Redesigning a nanobody against a bacterial MORN repeat protein

The target is a MORN repeat-containing protein from bacteria, possibly a single domain of it, and the binder is a 116-residue nanobody. The structures and binding changes described here are all computational predictions, with no measurement to confirm them.

Target sequence: MDWLWTWSGTYFGYREGDNLWTYDGRHVGRFTGTDVFACDGAYLGELIGDNRLITDRAKLGWRQDGFTPFETRIVYACCADYIGYEMDAGYEDFPAPKALTAKHNRERAARRYRTREQADAAVF

Starting nanobody: EVKLVESGGGLVQPGGSLRLSCAASGSRSRPYRMGWYRQTPGKQRDLVADITAFGKTNYGDSVKGRFTISRDNTKNTVYLQMNSLKPEDTAVYYCYGQFSERTGYWGQGTQVTVSS

Modelled complex:
């Protein structure tokens, strides 16, 4: 379990295996190498150094197959914010955990709807 | 744990060239900053050049225009191309990689000697 912060220094949550979790236990992304993709398959950002997440604006159109998020976990009230790093051109800060709540919920609902329409042909 | 492995040092005549490389292992991600410092006996380590995770370069005044730092975007590897070498460039060259605000790693050092 590796604790993670955004480039601006906001405590985000943690990495466990290839899964990205918010501090409040939501499964919001999956790593492919150092890149992070949301449950709808959209690129969210990437890991730099040991523990900082950032978004490369050139990759915003990148996609992978989506996934069904795991159920919400126990809340970890772990860590203070860090000092932020200076932002570079072509990059932006990784989404705050709260910004991903609405997107995460919409993608879970959308995948649940598709799965129900294909009840006899579940994928996975 | 992160480990830095240096190569490319040696003896060269004035006006010659050398290429140093440094590979970082034990990390899945690229460092915030990676580069080279050099040290002569009895002196502090001085910045030679570094490059950020975004590709921005910084050079010491005495090497600007003669040395070029670069990185392999697909690997945690940096290169220092040293041209127009002078006797005052003689030093031990240390790779340094910064992976967090509090965590940095040093290589073992490689000797560069510029002498006729």

Numbering runs sequentially along each chain and follows no antibody scheme. The starting design sits with all three of its CDR loops on the target. In CDR1, Ser29, Arg30 and Tyr32 gather around the target's Ile48 and Gly49, and Arg30 forms a salt bridge with the target's Glu46. In CDR2, Phe54 rests on a largely hydrophobic patch while Lys56 pairs with the target's Asp88. In CDR3, Phe99 and Glu101 reach the target's Asp50 and Tyr85, respectively. Each design below is made from, and compared with, the best one so far, called the parent.

1. F54L changes the CDR2 phenylalanine that lies against the target's Trp7, Ile48, Ile54, Asp88 and Tyr91. Quick sanity check: gain, loss, or wash? Result: a predicted gain, and this becomes the parent. Leucine gives up Ile48, keeps the rest and reaches the target's Met87, while the binder's Lys56 picks up a salt bridge to the target's Glu86. A compact, branched side chain probably fits this patch better than a flat ring.

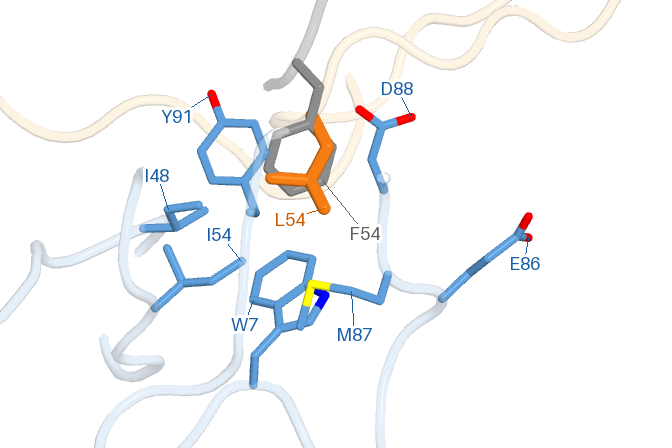
F54L beside the target's Trp7, Ile54, Met87 and Tyr91, with the old side chain gray, the new one orange and target residues blue. The close-ups each come from a single predicted structure, whose polar contacts are dashed; the text goes by what most predictions agree on, which may be fewer bonds.

2. Tyr32 in CDR1 touches the target's Ile48, Gly49, Arg52 and Tyr85 and hydrogen-bonds to its Asn51. Does Y32S weaken the interaction? Result: yes, the predicted interaction weakens, so the parent stays. Serine only grazes Ile48 and Gly49, and the binder's Glu101 loses a salt bridge to the target's Arg52. Serine is probably too small to reach Tyr85 and fill the space beside it.

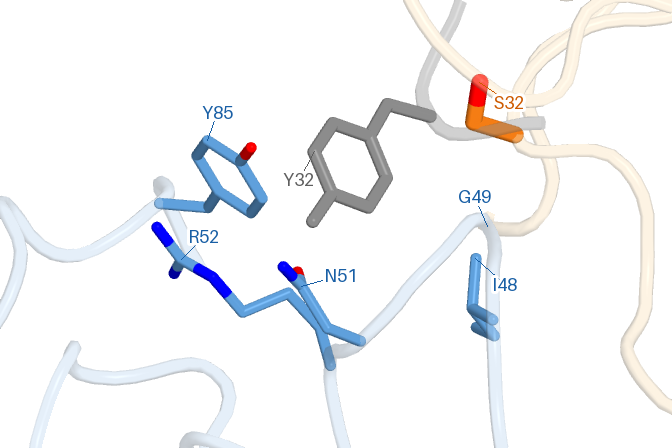
Y32S with the target's Ile48, Gly49, Asn51, Arg52 and Tyr85.

3. R30V, L54F and T103K arrive together. Arg30 bonds to the target's Glu46, Gly49 and Tyr91, Leu54 sits in the hydrophobic patch, and Thr103 in CDR3 brushes the target's Asp50. Is this trio bad news for binding? Result: yes, predicted binding suffers badly, and all three are dropped. Val30 keeps a backbone bond to Gly49 but loses Glu46 and Tyr91, Phe54 loses the target's Met87, and Lys103 gains a salt bridge to Asp50. The losses plausibly outweigh that gain, though this design cannot apportion the blame.

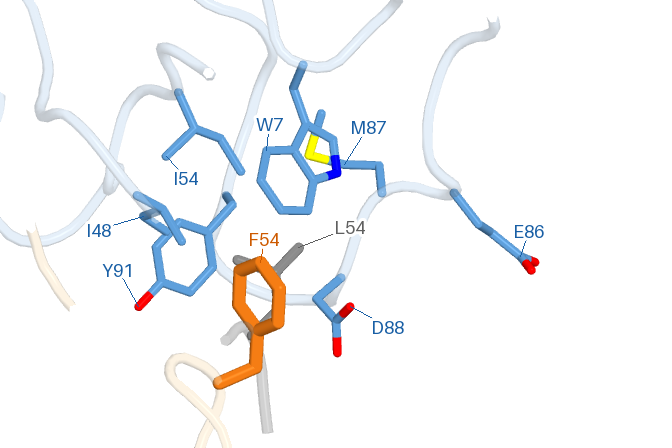
L54F with the target's Trp7, Ile48, Ile54, Met87 and Tyr91.

4. Ser29 in CDR1 nestles against the target's Ile48 and Gly49, hydrogen-bonding to the Gly49 backbone. Does S29R reduce how well the binder holds on? Result: yes, the modelled hold is reduced, and serine stays. Arginine keeps the hydrogen bond, trades Ile48 for the target's Thr34 and Leu47, and forms a salt bridge with its Asp50. The charge pair may not repay the cost of ordering a long, flexible side chain.

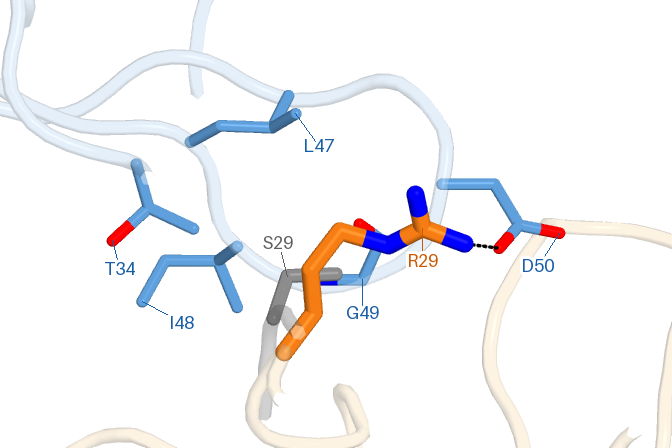
S29R with the target's Thr34, Leu47, Ile48, Gly49 and Asp50.

5. Y32N replaces the CDR1 tyrosine that spans the target's Ile48, Gly49, Asn51, Arg52 and Tyr85. Is it true that this leaves binding unaffected? Result: yes, predicted binding is essentially unchanged, and the parent is kept. Asparagine lies against the target's Trp7 and Tyr85 and hydrogen-bonds to Tyr85 and the Gly49 backbone. These contacts apparently make up for the missing ring in a way serine cannot.

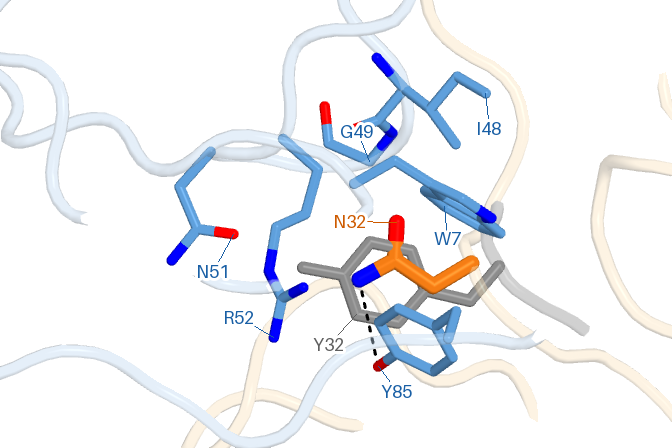
Y32N with the target's Trp7, Gly49, Asn51 and Tyr85.

6. S29K puts lysine where the binder's serine meets the target's Ile48 and Gly49. Gain, loss, or wash? Result: a predicted loss, so it is discarded. Lysine forms a salt bridge with the target's Asp50, but the hydrogen bond to Gly49 goes, as does the bond from the binder's Arg30 to the target's Tyr91. Both long, positive residues reach Asp50 and fare worse, suggesting that a small side chain suits this spot.

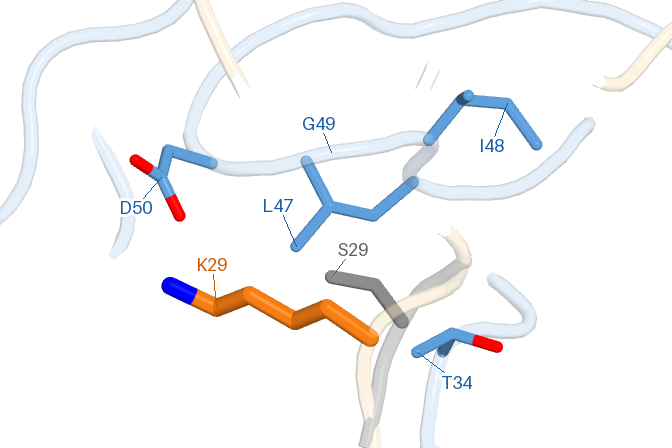
S29K with the target's Leu47, Ile48, Gly49 and Asp50.

7. Phe99 in CDR3 covers the target's Gly49 and makes a backbone hydrogen bond with its Asp50. Does F99L weaken the interaction? Result: yes, it is computed to be weaker, and the parent stands. Leucine keeps the backbone bond but rests on Asp50 instead, and the binder's Ser29 and Tyr32 also stop packing on Gly49. Glycine leaves its backbone exposed, and a flat ring probably covers that surface better.

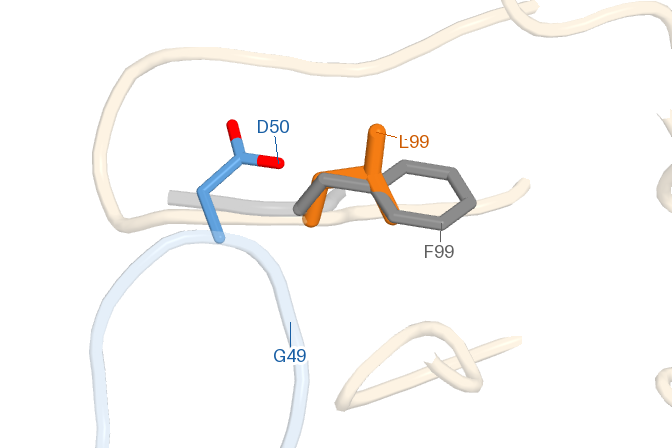
F99L with the target's Gly49 and Asp50.

8. Lys56 in CDR2 leans on the target's Glu86 and forms a salt bridge with it. Is K56I bad news for binding? Result: no, predicted binding rises, making this the new parent. Isoleucine still lies against Glu86, without the charge pair. Surface salt bridges compete with water and are often worth little, so a stiffer side chain against the glutamate's carbon atoms may be the better bargain.

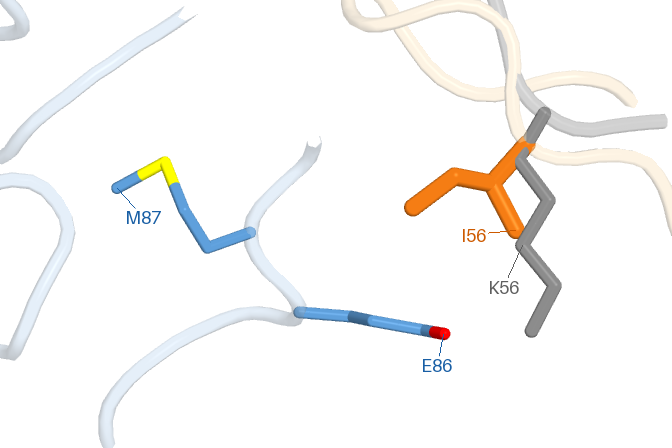
K56I with the target's Glu86 and Met87.

9. In this parent's model, the binder's Tyr32 rests on the target's Trp7 and Tyr85. Does Y32P loosen the binder's hold? Result: no, the predicted hold is about the same, and the substitution is not adopted. Proline touches both aromatic residues plus the target's Ile48 and Gly49, while the binder's Glu101 loses its hydrogen bond to Tyr85. As with asparagine, reaching Trp7 and Tyr85 seems enough to stand in for tyrosine.

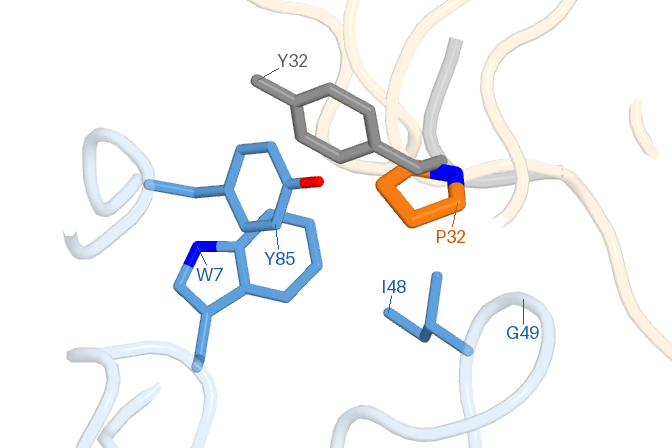
Y32P with the target's Trp7, Ile48, Gly49 and Tyr85.

10. F99Y, R102I and G104H all fall in CDR3. Phe99 has its backbone bond to the target's Asp50, while Arg102 and Gly104 make no lasting contact with the target. Would the three leave binding unaffected? Result: no, binding is predicted to rise, and all three enter the parent. Tyr99 keeps the backbone bond and covers the target's Gly49, while Ile102 and His104 still have no stable partner there. The ring on Gly49 may help, but so might a change in the loop's shape, and no single substitution can take the credit.

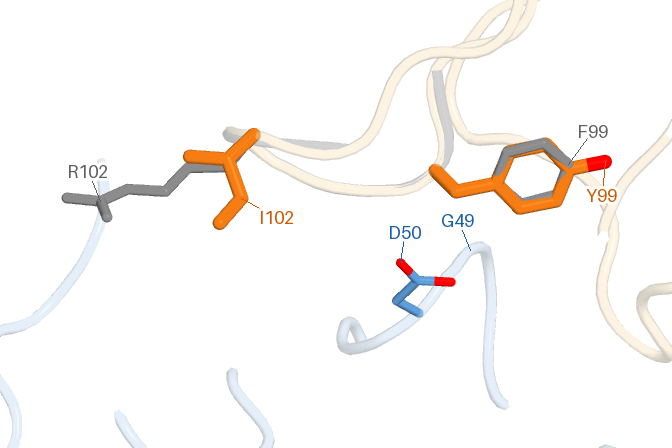
F99Y and R102I with the target's Gly49 and Asp50.

11. I56Y swaps the CDR2 isoleucine on the target's Glu86 for an aromatic residue. Quick check: gain, loss, or wash? Result: a loss in predicted binding, so isoleucine remains. Tyrosine leaves Glu86 and hydrogen-bonds to the target's Asp88 and the backbone of its Met87. As with lysine, polar bonds here seem to be worth less than compact nonpolar packing.

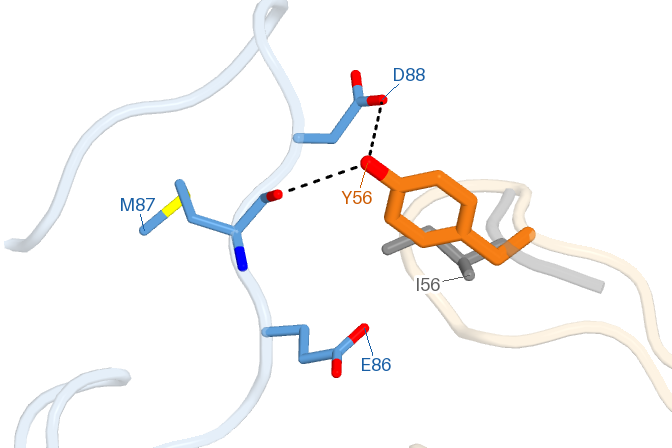
I56Y with the target's Glu86, Met87 and Asp88.

12. Glu101 in CDR3 forms a salt bridge with the target's Arg52, hydrogen-bonds to its Tyr85 and touches its Tyr82. Does E101L weaken the interaction? Result: yes, the prediction is much weaker, and glutamate is retained. The variant has no reliable modelled pose, so its contacts are unknown. Leucine can offer neither the charge nor the hydrogen bond, which suggests that this polar cluster anchors CDR3.

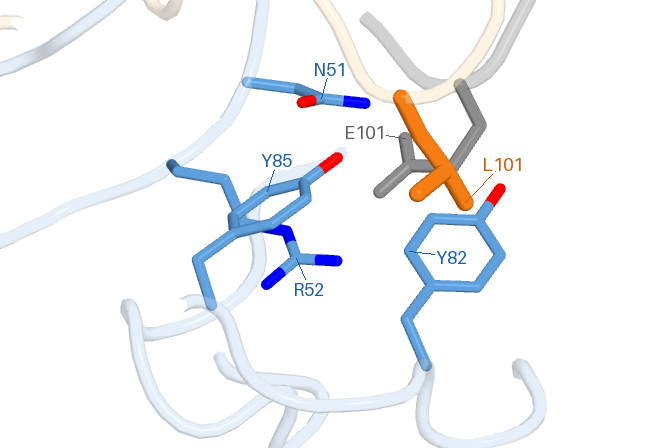
E101L overlaid on the parent's pose, with the target's Asn51, Arg52, Tyr82 and Tyr85.

13. Ala53 in CDR2 sits against the target's Ile48. Is A53N bad news for binding? Result: yes, predicted binding falls sharply, and the parent is unchanged. Asparagine still touches Ile48, but the binder's Arg30 and Tyr32 lose contact with it, and Arg30 also loses its bond to the target's Tyr91. A larger, polar group on this hydrophobic residue probably crowds CDR1 out of place.

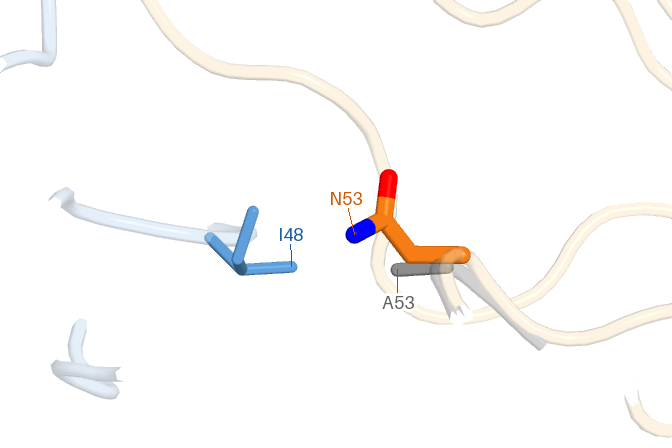
A53N with the target's Ile48.

14. Pro31 in CDR1 makes only glancing contact with the target's Ile48 and Gly49. Does P31R reduce the binder's hold? Result: yes, the computed hold is greatly reduced, so proline stays. No trustworthy pose emerges, and the old contacts are too light to explain the drop. Proline may brace the loop for its neighbors, or arginine may simply not fit.

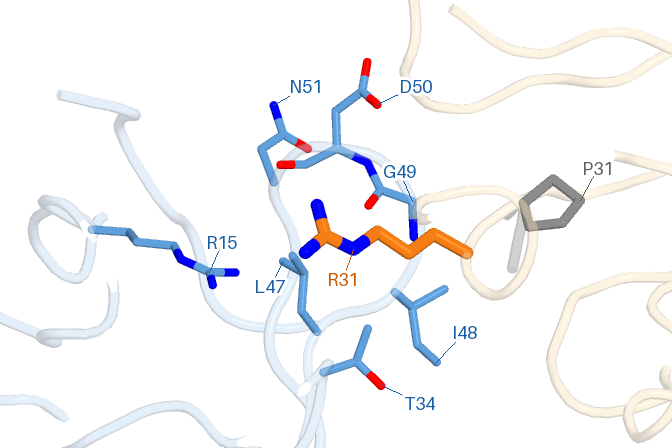
P31R overlaid on the parent's pose, with the target's Leu47, Ile48, Gly49 and Asp50.

15. L54F, on its own this time, replaces the CDR2 leucine that meets the target's Trp7, Ile54, Met87, Asp88 and Tyr91. Is binding unaffected? Result: no, it is predicted to drop steeply, and leucine is kept. Phenylalanine misses Met87, and the binder's Ile56 and Ser100 come away from the target's Glu86 and Asp50, respectively. The ring seems to unsettle the wider interface, and it may also explain much of the loss in design 3.

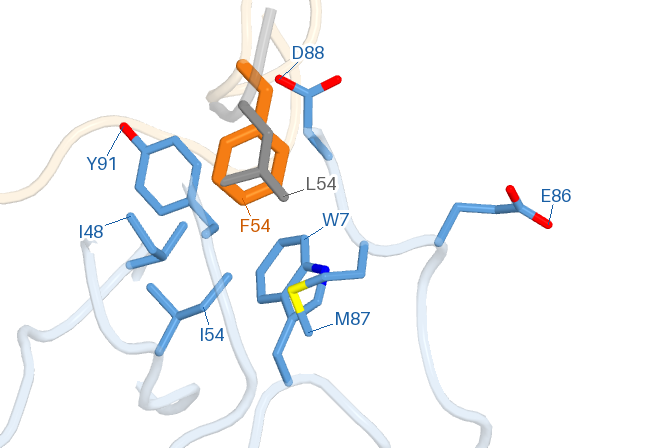
L54F with the target's Trp7, Ile54, Met87, Asp88 and Tyr91.

16. L54M puts a similarly sized but unbranched residue into the same patch, between the target's Trp7 and Tyr91. Gain, loss, or wash? Result: a large predicted loss, so the parent stands. Methionine keeps most of leucine's partners but misses the target's Asp88, and the binder's Tyr32 loses a bond to the target's Arg52 backbone. These modest changes hardly explain so large a drop, though leucine's branched shape may be what the patch needs.

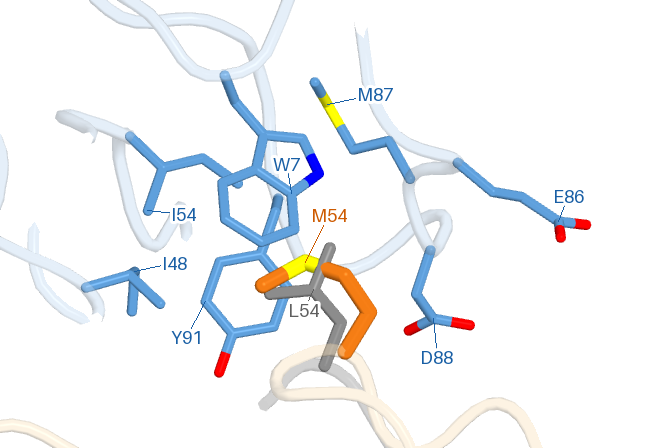
L54M with the target's Trp7, Ile54, Met87, Asp88 and Tyr91.

17. Thr103 in CDR3 now hydrogen-bonds to the target's Asp50. Does T103N weaken the interaction? Result: no, the modelled interaction is essentially unaffected, and threonine is retained. Asparagine makes the same bond, so either small polar residue appears to serve. The binder's Tyr32 also loses touch with the target's Ile48, Gly49 and Asn51, at no evident net cost.

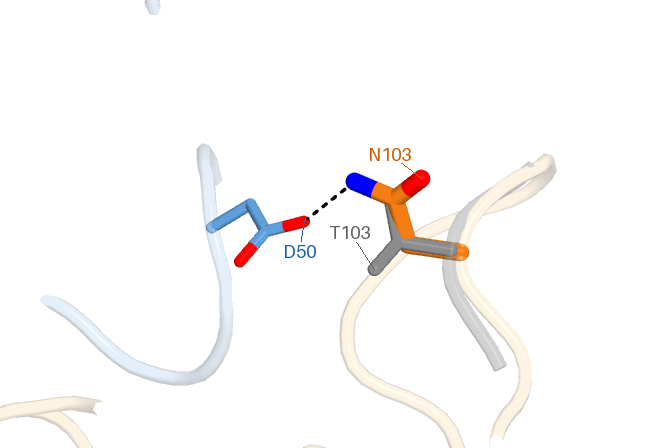
T103N with the target's Asp50.

18. The parent's Tyr32 lies against the target's Trp7, Ile48, Gly49, Arg52 and Tyr85, with hydrogen bonds to Asn51 and the Arg52 backbone. Is Y32V bad news for binding? Result: no, predicted binding rises, and this becomes the parent. Valine touches only Trp7 and Tyr85, the pair that asparagine and proline reach and serine does not. A compact hydrophobic fit there seems to matter more than tyrosine's wider reach, although contacts alone do not explain the gain.

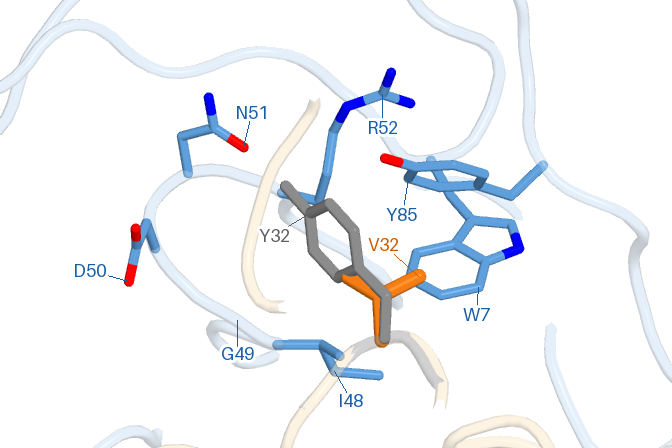
Y32V with the target's Trp7, Ile48, Gly49, Asn51, Arg52 and Tyr85.

Design 18 is the best overall, carrying Y32V, F54L, K56I, F99Y, R102I and G104H. It is predicted to bind far better than the starting design, and its interface is modelled with confidence.

Final nanobody: EVKLVESGGGLVQPGGSLRLSCAASGSRSRPVRMGWYRQTPGKQRDLVADITALGITNYGDSVKGRFTISRDNTKNTVYLQMNSLKPEDTAVYYCYGQYSEITHYWGQGTQVTVSS

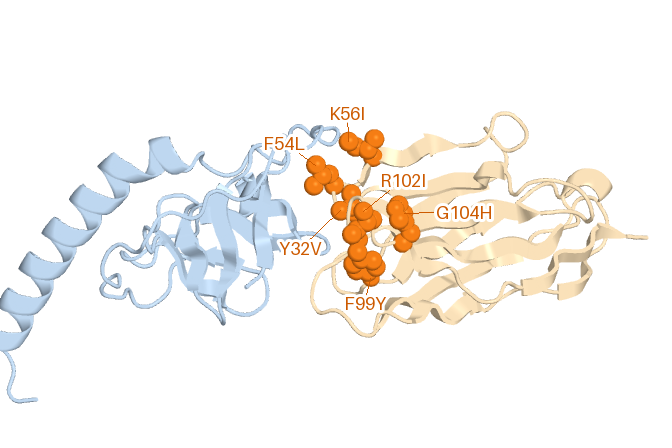
The final complex, with the target pale blue, the binder pale orange and the side chains that differ from the start shown as orange spheres.

So what does this target want from a binder? The predictions favor compact, branched hydrophobic residues in three places: Leu54 in the patch formed by the target's Trp7, Ile54, Met87 and Tyr91, Val32 against its Trp7 and Tyr85, and Ile56 along its Glu86 and Asp88. Around the target's Ile48 and Gly49, they favor the binder's small Ser29 and Ala53, its Pro31, and an aromatic ring at position 99.

The clearest polar anchor is the binder's Glu101, which ends up bonded to the target's Asn51, Arg52 and Tyr85. The binder's Arg30 keeps its bonds to the target's Glu46 and Tyr91, though it is never changed on its own, and either threonine or asparagine at position 103 serves the target's Asp50.

On the binder, the predictions argue against long positive residues at 29, arginine at 31, serine at 32, asparagine at 53, phenylalanine or methionine at 54, tyrosine at 56, and leucine at 99 or 101. The target's acidic side chains invite extra salt bridges, but in these models a well-fitting shape tends to count for more.